# Editing a nanobody against a Hymenobacter PsbP-domain protein

The target is a PsbP C-terminal domain-containing protein from Hymenobacter, or possibly one domain of it.

Target sequence: MIRLLCLFLLLLPLGARAQIEPEGPLQWVRLPQYQLQYHVPADWTPVRQITDSSLVVTYFNPDHTLRFVAGKVQNAAARTTPAEALAQLARQYGVTPPPPVPAAYDGVQFLETAGTGRLDGQPQRYQALAAEHRGHLLLVYITGAPEVFVAHQAEVQRILHSMRTYRGRGR

Starting nanobody: EVQLVESGGGLVQPGGSLRLSCAASGGTIFINPTGWFRQAPGKEREFVAAIYLLFGVIAYADSVKGRFTISADNSKNTAYLQMNSLKPEDTAVYYCAKKNYRGGIDWGQGTLVTVSS

Co-folded model of the target and the binder:
Amino acid sequence: MIRLLCLFLLLLPLGARAQIEPEGPLQWVRLPQYQLQYHVPADWTPVRQITDSSLVVTYFNPDHTLRFVAGKVQNAAARTTPAEALAQLARQYGVTPPPPVPAAYDGVQFLETAGTGRLDGQPQRYQALAAEHRGHLLLVYITGAPEVFVAHQAEVQRILHSMRTYRGRGR
Amino acid sequence: EVQLVESGGGLVQPGGSLRLSCAASGGTIFINPTGWFRQAPGKEREFVAAIYLLFGVIAYADSVKGRFTISADNSKNTAYLQMNSLKPEDTAVYYCAKKNYRGGIDWGQGTLVTVSS
């Protein structure tokens, strides 16, 4: 039996086989409206938004080659499903991804997808999760240049799969 | 290369209305915040309004709330600023701004709005 990682390594050049393992201290990035939190490396920094919204968080790794984005999808005209939110994201990269896959993290049901396409004329890869939780639609994704994304894939997985629920502020 | 082209500026009397457009090319307005800043002569550039289409988030400066409305048409990759009940203090060069995928800001060239009798 060939494990997926072993099969993946057989398909890559030797220089591209290296994975950057996630190391170092972590910080919690909280989404209070969902009572959800993610572990993000402590050296990732928040990005000041043009909008002053506490409902959307964005963090960059130190060299600004990977971006974590999480927020509530607010659609004043119509309710958007998790699958529709993922499809809307995929269209911005110019991709038609396969049907999203169910995933559960700490008892919350997500849909998960990934794609490689283009943003602002540049090649970009993403991995995204969406869920309806506590009456809100959450969208969470990491994106970056494809070679950087693949080199950091273990870190990307650790961040996106680190979701934990927590009891309200102060508890 | 991302380009932002503003249009719709001009001269208008107090109490009048204008609609500004920002057409984006070489980059999408959907997945990063897009908005408007303005700069009056001798003043610092100040935030006016922004929209984050992916998350459905809109924000306004207090000085324009209730008078200005930001919107966007993703199919045209264009943001709009409807400016109503214009006052002389709204006189400024209005700049379109878009957050880019690296976290920086792409700026348009600006369009002049003059509110005067």
């Amino acid at each position: 039996m060939i494990r997926l990682l072993c099969l993946f390594l057989l398909l890559l050049p030797l220089g591209a086989r290296a994975q950057i393992e996630p190391e170092g201290p972590l910080q919690w990035v909280r989404l209070p409206q969902y009572q959800l939190q993610y572990h993000v490396p402590a050296d990732w920094t928040p990005v000041r938004q043009i909008t002053d919204s506490s409902l959307v968080v964005t963090y960059f790794n130190p060299d600004h080659t990977l971006r974590f984005v999480a927020g509530k999808v607010q659609n004043a005209a119509a309710r958007t499903t998790p699958a529709e939110a993922l499809a809307q994201l995929a269209r911005q990269y110019g991709v038609t991804p396969p049907p999203p896959v169910p995933a559960a993290y700490d008892g919350v049901q997500f849909l998960e997808t990934a794609g490689t396409g283009r943003l602002d004329g540049q090649p970009q890869r993403y991995q995204a999760l969406a869920a309806e939780h506590r009456g809100h639609l959450l969208l969470v994704y990491i994106t970056g240049a494809p070679e950087v994304f693949v080199a950091h894939q273990a870190e990307v997985q650790r961040i996106l799969h680190s979701m934990r629920t927590y009891r309200g502020r102060g508890r | 290369e991302v380009q932002l082209v503003e249009s719709g500026g001009g001269l208008v009397q107090p109490g009048g209305s204008l609609r500004l457009s920002c057409a984006a090319s070489g980059g999408t307005i959907f997945i990063n915040p897009t908005g408007w800043f303005r700069q009056a002569p001798g003043k610092e550039r100040e935030f006016v309004a922004a929209i984050y289409l992916l998350f459905g988030v809109i924000a306004y400066a207090d000085s324009v709330k209730g008078r200005f409305t930001i919107s966007a048409d993703n199919s045209k990759n264009t943001a709009y600023l409807q400016m109503n009940s214009l006052k002389p203090e709204d006189t400024a060069v209005y700049y379109c701004a878009k957050k880019n995928y690296r976290g920086g800001i792409d700026w348009g060239q600006g369009t002049l709005v003059t509110v005067s009798s």

The target's site spans strands bearing V56, V69, R67, L139 and Y141, a helix bearing Q88 and Q92, and loops around I50, H64, Q74 and D120. Numbering runs sequentially along each chain and follows no antibody scheme.

All structures here are predictions, and whether an edit strengthens, weakens or maintains binding is decided by computation, not measurement. Each mutant is made from and compared with the template, the best design so far.

## Y52L

What happens when leucine replaces the binder's Y52 in CDR2?

Computed binding stays about level, and the template is unchanged. Tyrosine rests against target V56, whereas leucine meets target Q49 and I50. Binder P33 and V57 gain contacts with that same stretch, while binder F37 and F47 leave I50 and binder L54 leaves target Y141. The gains and losses may cancel.

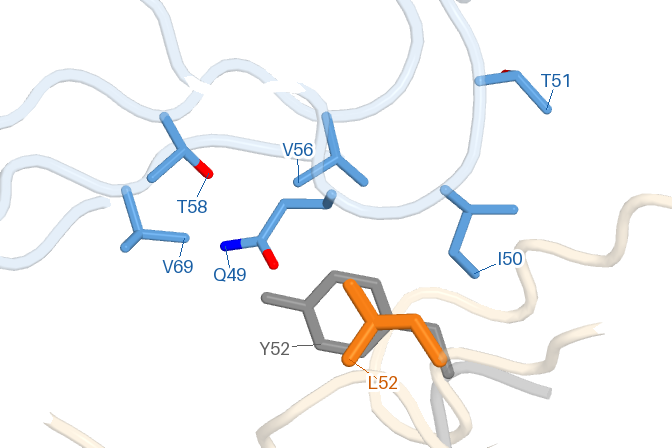
Y52L near target Q49, I50 and V56, with the old side chain gray, the new one orange and target residues blue. Only one of the repeated predictions is pictured each time, with dashes for its possible hydrogen bonds; only those that persist from model to model count as bonds in the text.

## I31V

How does the binder fare with valine for isoleucine at CDR1 position 31?

Computed binding goes up, and this mutant becomes the template. Isoleucine touches target Y93 and L119; valine keeps L119 and exchanges Y93 for Q92. Binder V57 also gains contact with target T51. Valine is still branched and hydrophobic but one carbon smaller, which may let CDR1 settle more comfortably beside the helix.

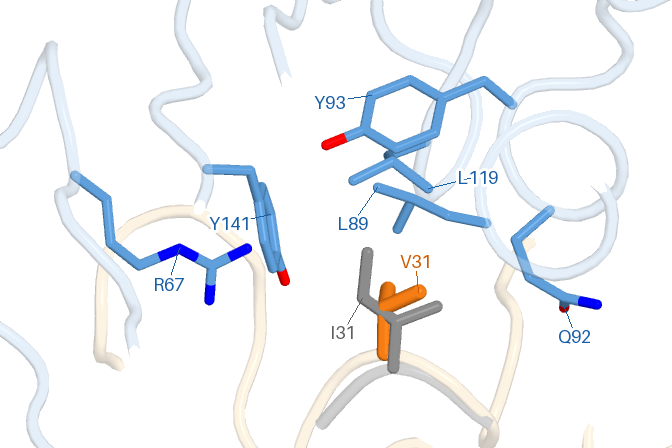
I31V with target Q92, Y93 and L119.

## N32D

With V31 in place, what does aspartate do at CDR1 position 32?

The modelled interaction gets stronger, so the template now carries I31V+N32D. Asparagine's hydrogen bond to target R67 becomes a salt bridge. Binder Y101 gains a backbone hydrogen bond to target D120, and binder R102 settles against target H64. The new negative charge lies near the like-charged D120, but pairing with arginine, at almost no change in size, apparently outweighs the repulsion.

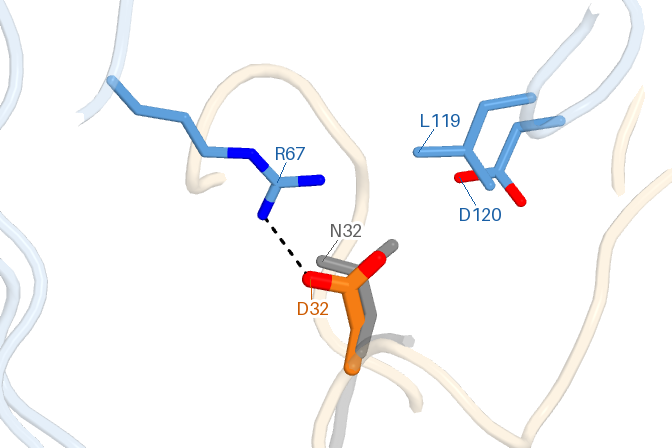
N32D with target R67, L119 and D120.

## N100L

What follows when the binder's N100 in CDR3 becomes leucine?

Computed binding goes down sharply, and the edit is dropped. Both side chains only graze target R67 and D120. Nearby, binder Y101 loses its backbone hydrogen bond to D120, and binder R102 loses its bond to the target's D63 backbone and its packing against H64. The direct contacts explain little; asparagine may help shape the loop.

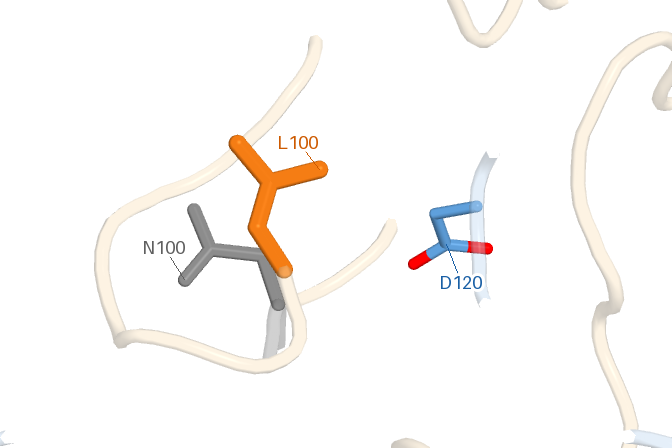
N100L beside target D120.

## A50W

How does a bulky tryptophan compare with alanine at CDR2 position 50?

The edit is computed to be roughly neutral and is not kept. Either residue lies against target I50, while binder P33 loses its own contact there in the mutant. There seems to be room for the large ring, but it finds no new partner.

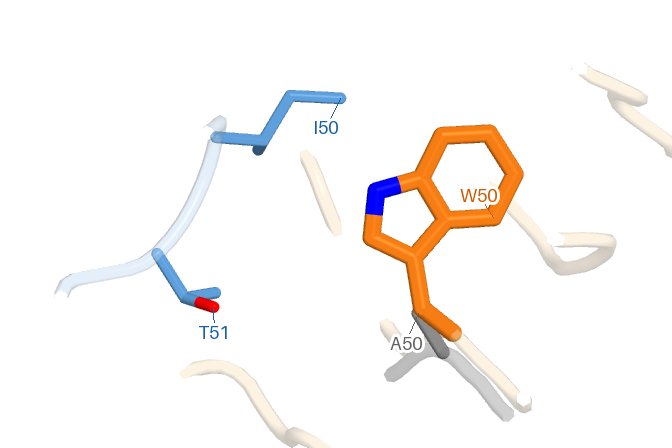
A50W with target I50 and T51.

## F55I

What comes of exchanging the binder's F55 in CDR2 for isoleucine?

The modelled interaction gets far weaker, so phenylalanine stays. Its ring nestles among target V56, V69, A70, G71, K72, V73 and L139, and its backbone hydrogen-bonds to that of target Q74. The mutant cannot be placed reliably, so its contacts are unknown. A smaller, branched side chain probably cannot fill the space the flat ring occupies.

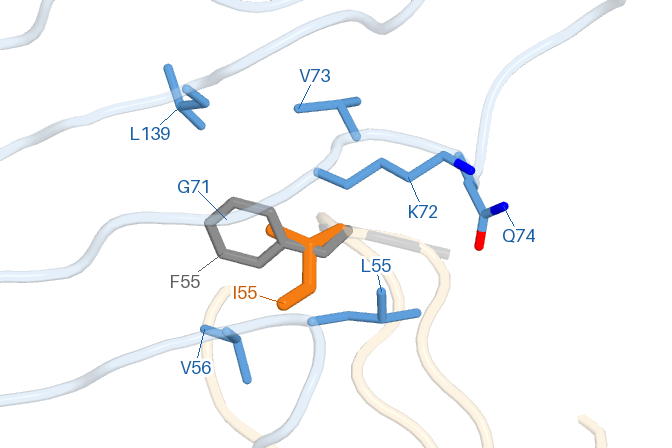
F55I with target V56, G71, V73, Q74 and L139.

## N100R

What is the effect of arginine at CDR3 position 100?

It is computed to be strongly unfavorable, and the template stands. Asparagine brushes target R67 and D120, and arginine brushes only R67. Binder Y101 rearranges, giving up its bond to target D120 and contact with Q122 to lie against R67 and bond to the backbones of target T65 and T143. As with leucine, the harm may come through a disturbed CDR3.

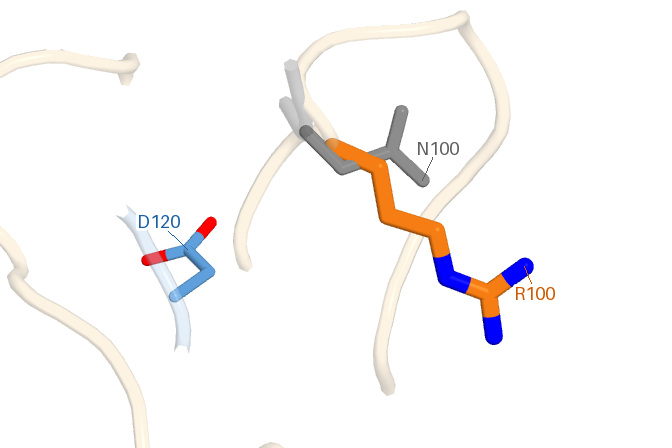
N100R beside target D120.

## R102F

Where does binding go when phenylalanine replaces the binder's R102 in CDR3?

Computed binding goes down, and arginine is retained. The backbone hydrogen bond to target H64 survives, but the packing against H64 and the bond to the target's D63 backbone disappear, as does binder Y101's bond to target D120. Phenylalanine's side chain cannot donate a hydrogen bond, which likely makes it a poorer match for this polar loop.

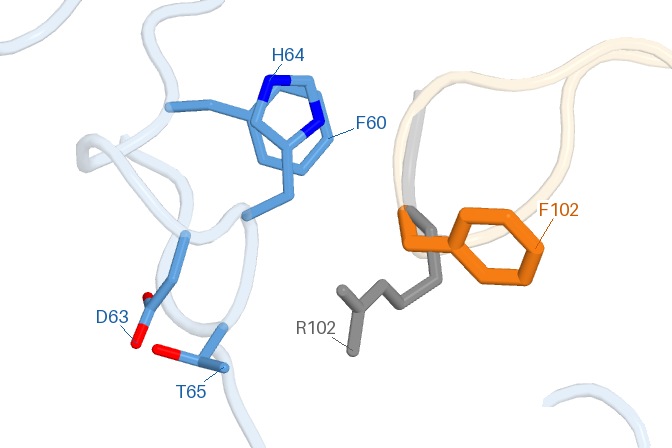
R102F with target F60, D63, H64 and T65.

## L54V

What does shortening the binder's L54 to valine do in CDR2?

A much weaker modelled interaction results, and the edit is discarded. Leucine reaches target L139 and Y141, while valine hardly meets L139. The binder shifts: its P33, F47 and A50 all leave target I50, and its Y52 meets target Q49. Leucine's reach appears to help seat the whole binder.

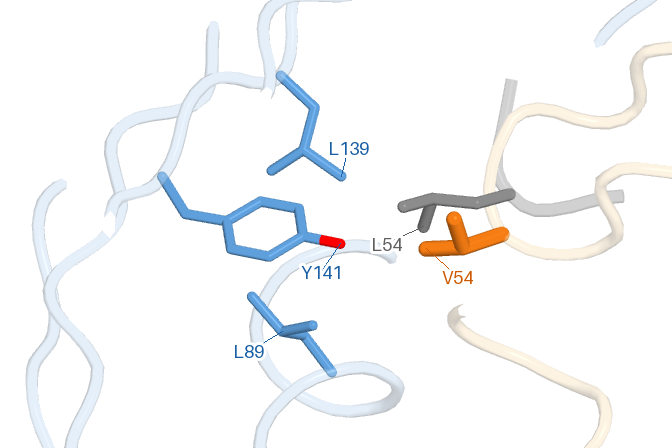
L54V with target L89, L139 and Y141.

## G56Y

How does tyrosine perform in place of glycine at CDR2 position 56?

There is little change in computed binding, so the template keeps glycine. A backbone hydrogen bond to target N75 gives way to packing against target V73, Q74 and N75. The added surface may simply compensate for the lost bond.

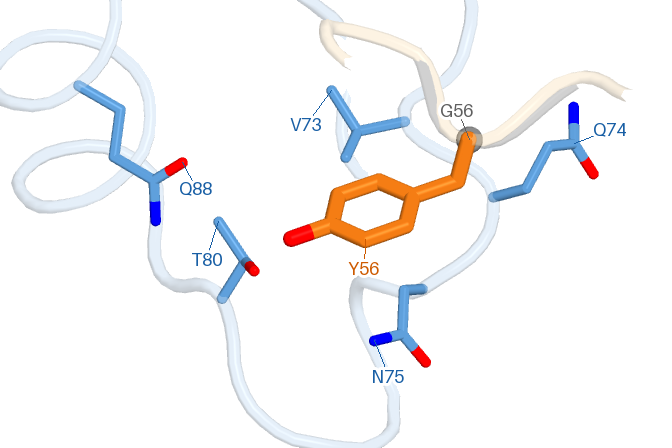
G56Y with target V73, Q74 and N75.

## F55E

What happens with glutamate at CDR2 position 55?

Computed binding falls steeply, and F55 remains. No trustworthy arrangement of the complex emerges to compare with the ring's contacts around target V56, V69 and L139. Burying a charge there would probably be costly, and since isoleucine also fares badly, the ring's size and shape seem to matter too.

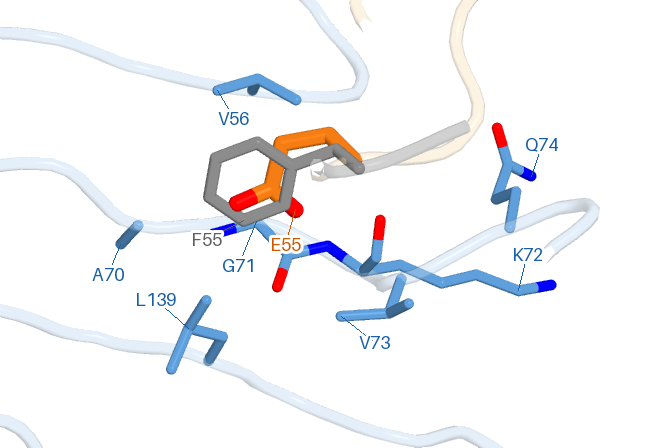
F55E laid onto the template's pose, with target V56, G71, V73 and L139.

## I51L

What results from swapping the binder's I51 in CDR2 for its isomer leucine?

The modelled interaction holds about steady, and the template stays the same. Isoleucine only skims target T51, and leucine has no consistent target contact. A conservative edit at such a marginal position plausibly has little to alter.

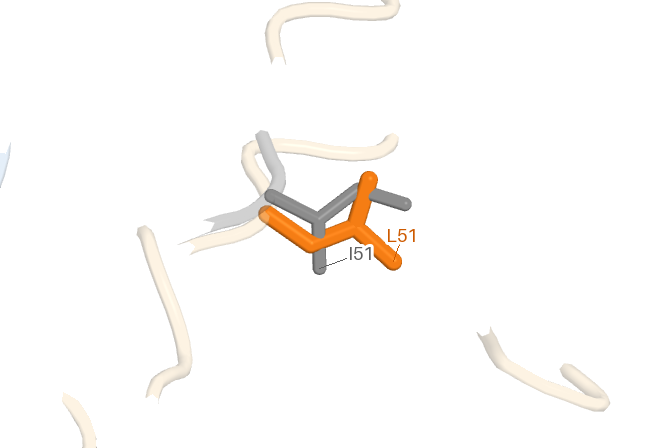
I51L, with no target residue close enough to be drawn.

## N100V

How does the compact valine fare at CDR3 position 100?

This edit is computed to be highly unfavorable and is left behind. Like asparagine, valine scarcely reaches target R67 and D120, yet the binder moves. Its P33, F47 and A50 lose target I50, and P33 and A50 meet target F8 instead. With leucine, arginine and valine all costly, a structural role for asparagine is a reasonable inference, though the contacts do not establish it.

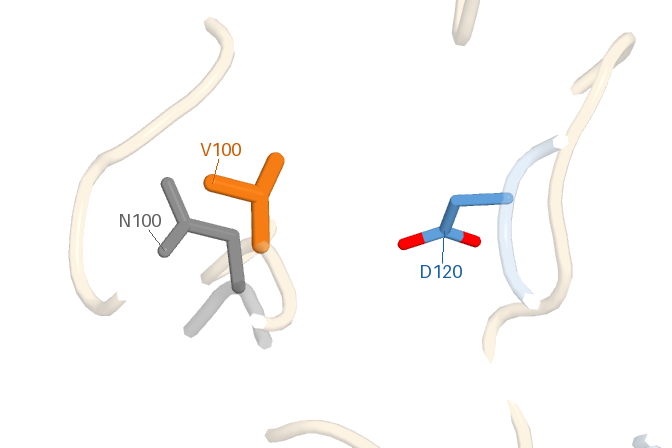
N100V beside target D120.

## K98Y

What does tyrosine do in place of the binder's K98 in CDR3?

The modelled interaction gets much weaker, so lysine stays. Its salt bridge with target D120 vanishes, and tyrosine finds no lasting partner. Binder V2 also leaves D120, and binder T28 loses its bond to target Q92. New contacts, including hydrogen bonds from binder G27 to D120 and binder N74 to Q92, do not compensate, nor does separating binder D32 from D120. The positive charge likely anchors this target loop.

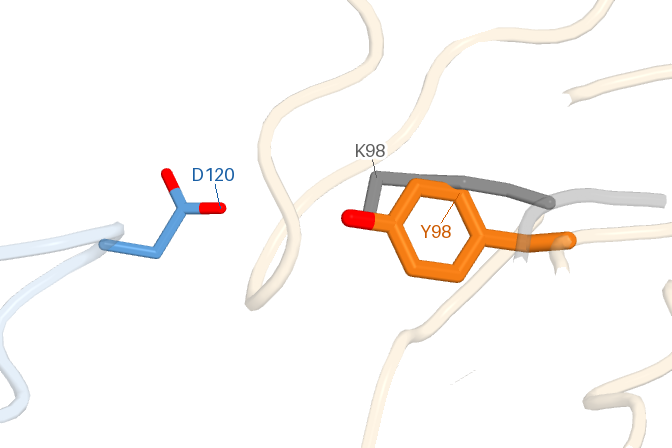
K98Y beside target D120.

## G27H

What follows when histidine replaces glycine at CDR1 position 27?

Computed binding goes down, and the edit is not adopted. Glycine makes only glancing contact with target D120, while histidine lies against it. Meanwhile, binder Y101 loses its bond to D120, and binder R102 loses its packing with target H64. Added bulk here may unsettle the fit of CDR3.

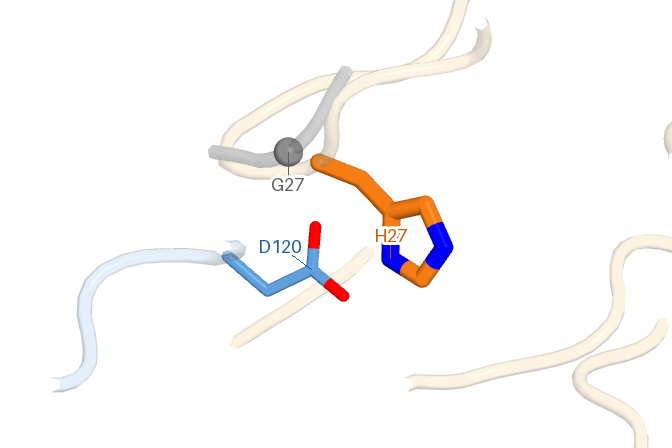
G27H beside target D120.

## Y101A

What is the result of trimming the binder's Y101 in CDR3 to alanine?

Computed binding is essentially unchanged, as is the template. Tyrosine touches target D120, Q122 and Q124 and makes a backbone hydrogen bond to D120, whereas alanine merely grazes target F60 and R67. Those tyrosine contacts appear dispensable, so losing that bond is unlikely by itself to explain the declines in earlier mutants.

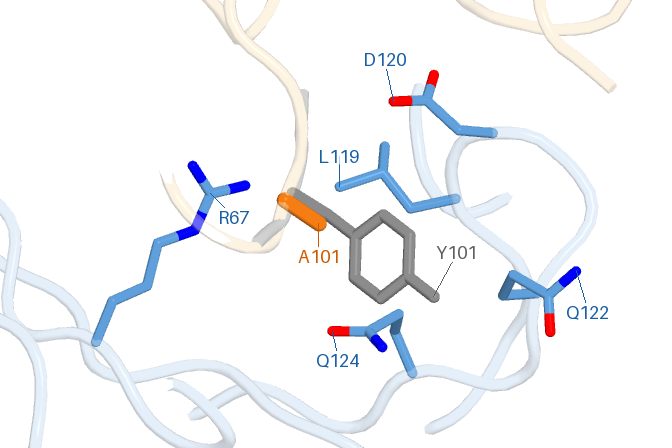
Y101A with target R67, D120, Q122 and Q124.

## G56D

How does aspartate compare with glycine at CDR2 position 56?

The two are computed to be about equal, and glycine is kept. Aspartate rests against target Q74, replacing glycine's backbone bond to target N75. Together with the tyrosine mutant, this suggests a position that accepts bulk or charge without profiting from either.

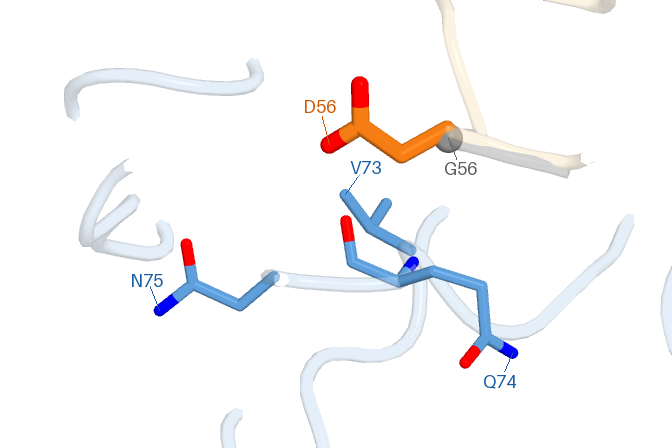
G56D with target V73, Q74 and N75.

## I31V+N32D

The best design overall carries I31V+N32D. Its computed binding is far stronger than that of the starting nanobody, and its interface is predicted with confidence.

Final sequence: EVQLVESGGGLVQPGGSLRLSCAASGGTIFVDPTGWFRQAPGKEREFVAAIYLLFGVIAYADSVKGRFTISADNSKNTAYLQMNSLKPEDTAVYYCAKKNYRGGIDWGQGTLVTVSS

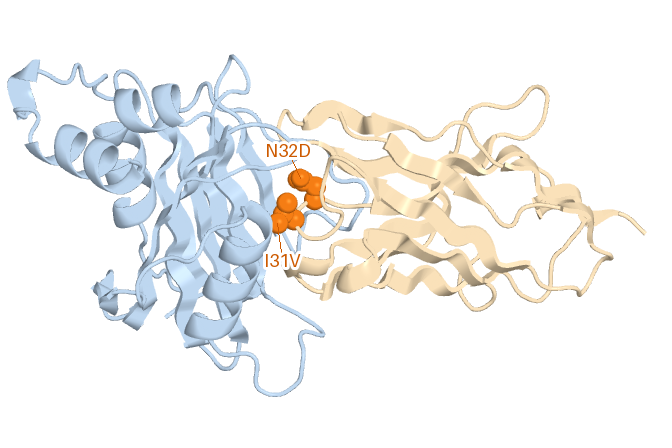
The whole final complex, with the target pale blue, the binder pale orange and the I31V+N32D side chains as orange spheres.

## What this target wants from a binder

The predictions favor a hydrophobic anchor in CDR2, with phenylalanine at binder position 55 against target V56, V69 and L139, and leucine at 54 reaching target L139 and Y141. They also favor complementary charges: binder D32 opposite target R67, and binder K98 opposite target D120. Elsewhere on the binder, they prefer valine to isoleucine at 31, arginine at 102 beside the target's D63 and H64, and asparagine at 100 despite its faint contacts.

The edits to avoid, by these predictions, are those that remove the ring at binder position 55, shorten 54, replace N100, trade the positive side chains at 98 or 102 for aromatic ones, or add bulk at 27. Binder positions 50, 51, 52, 56 and 101 tolerate the replacements tried, with no clear gain in computed binding.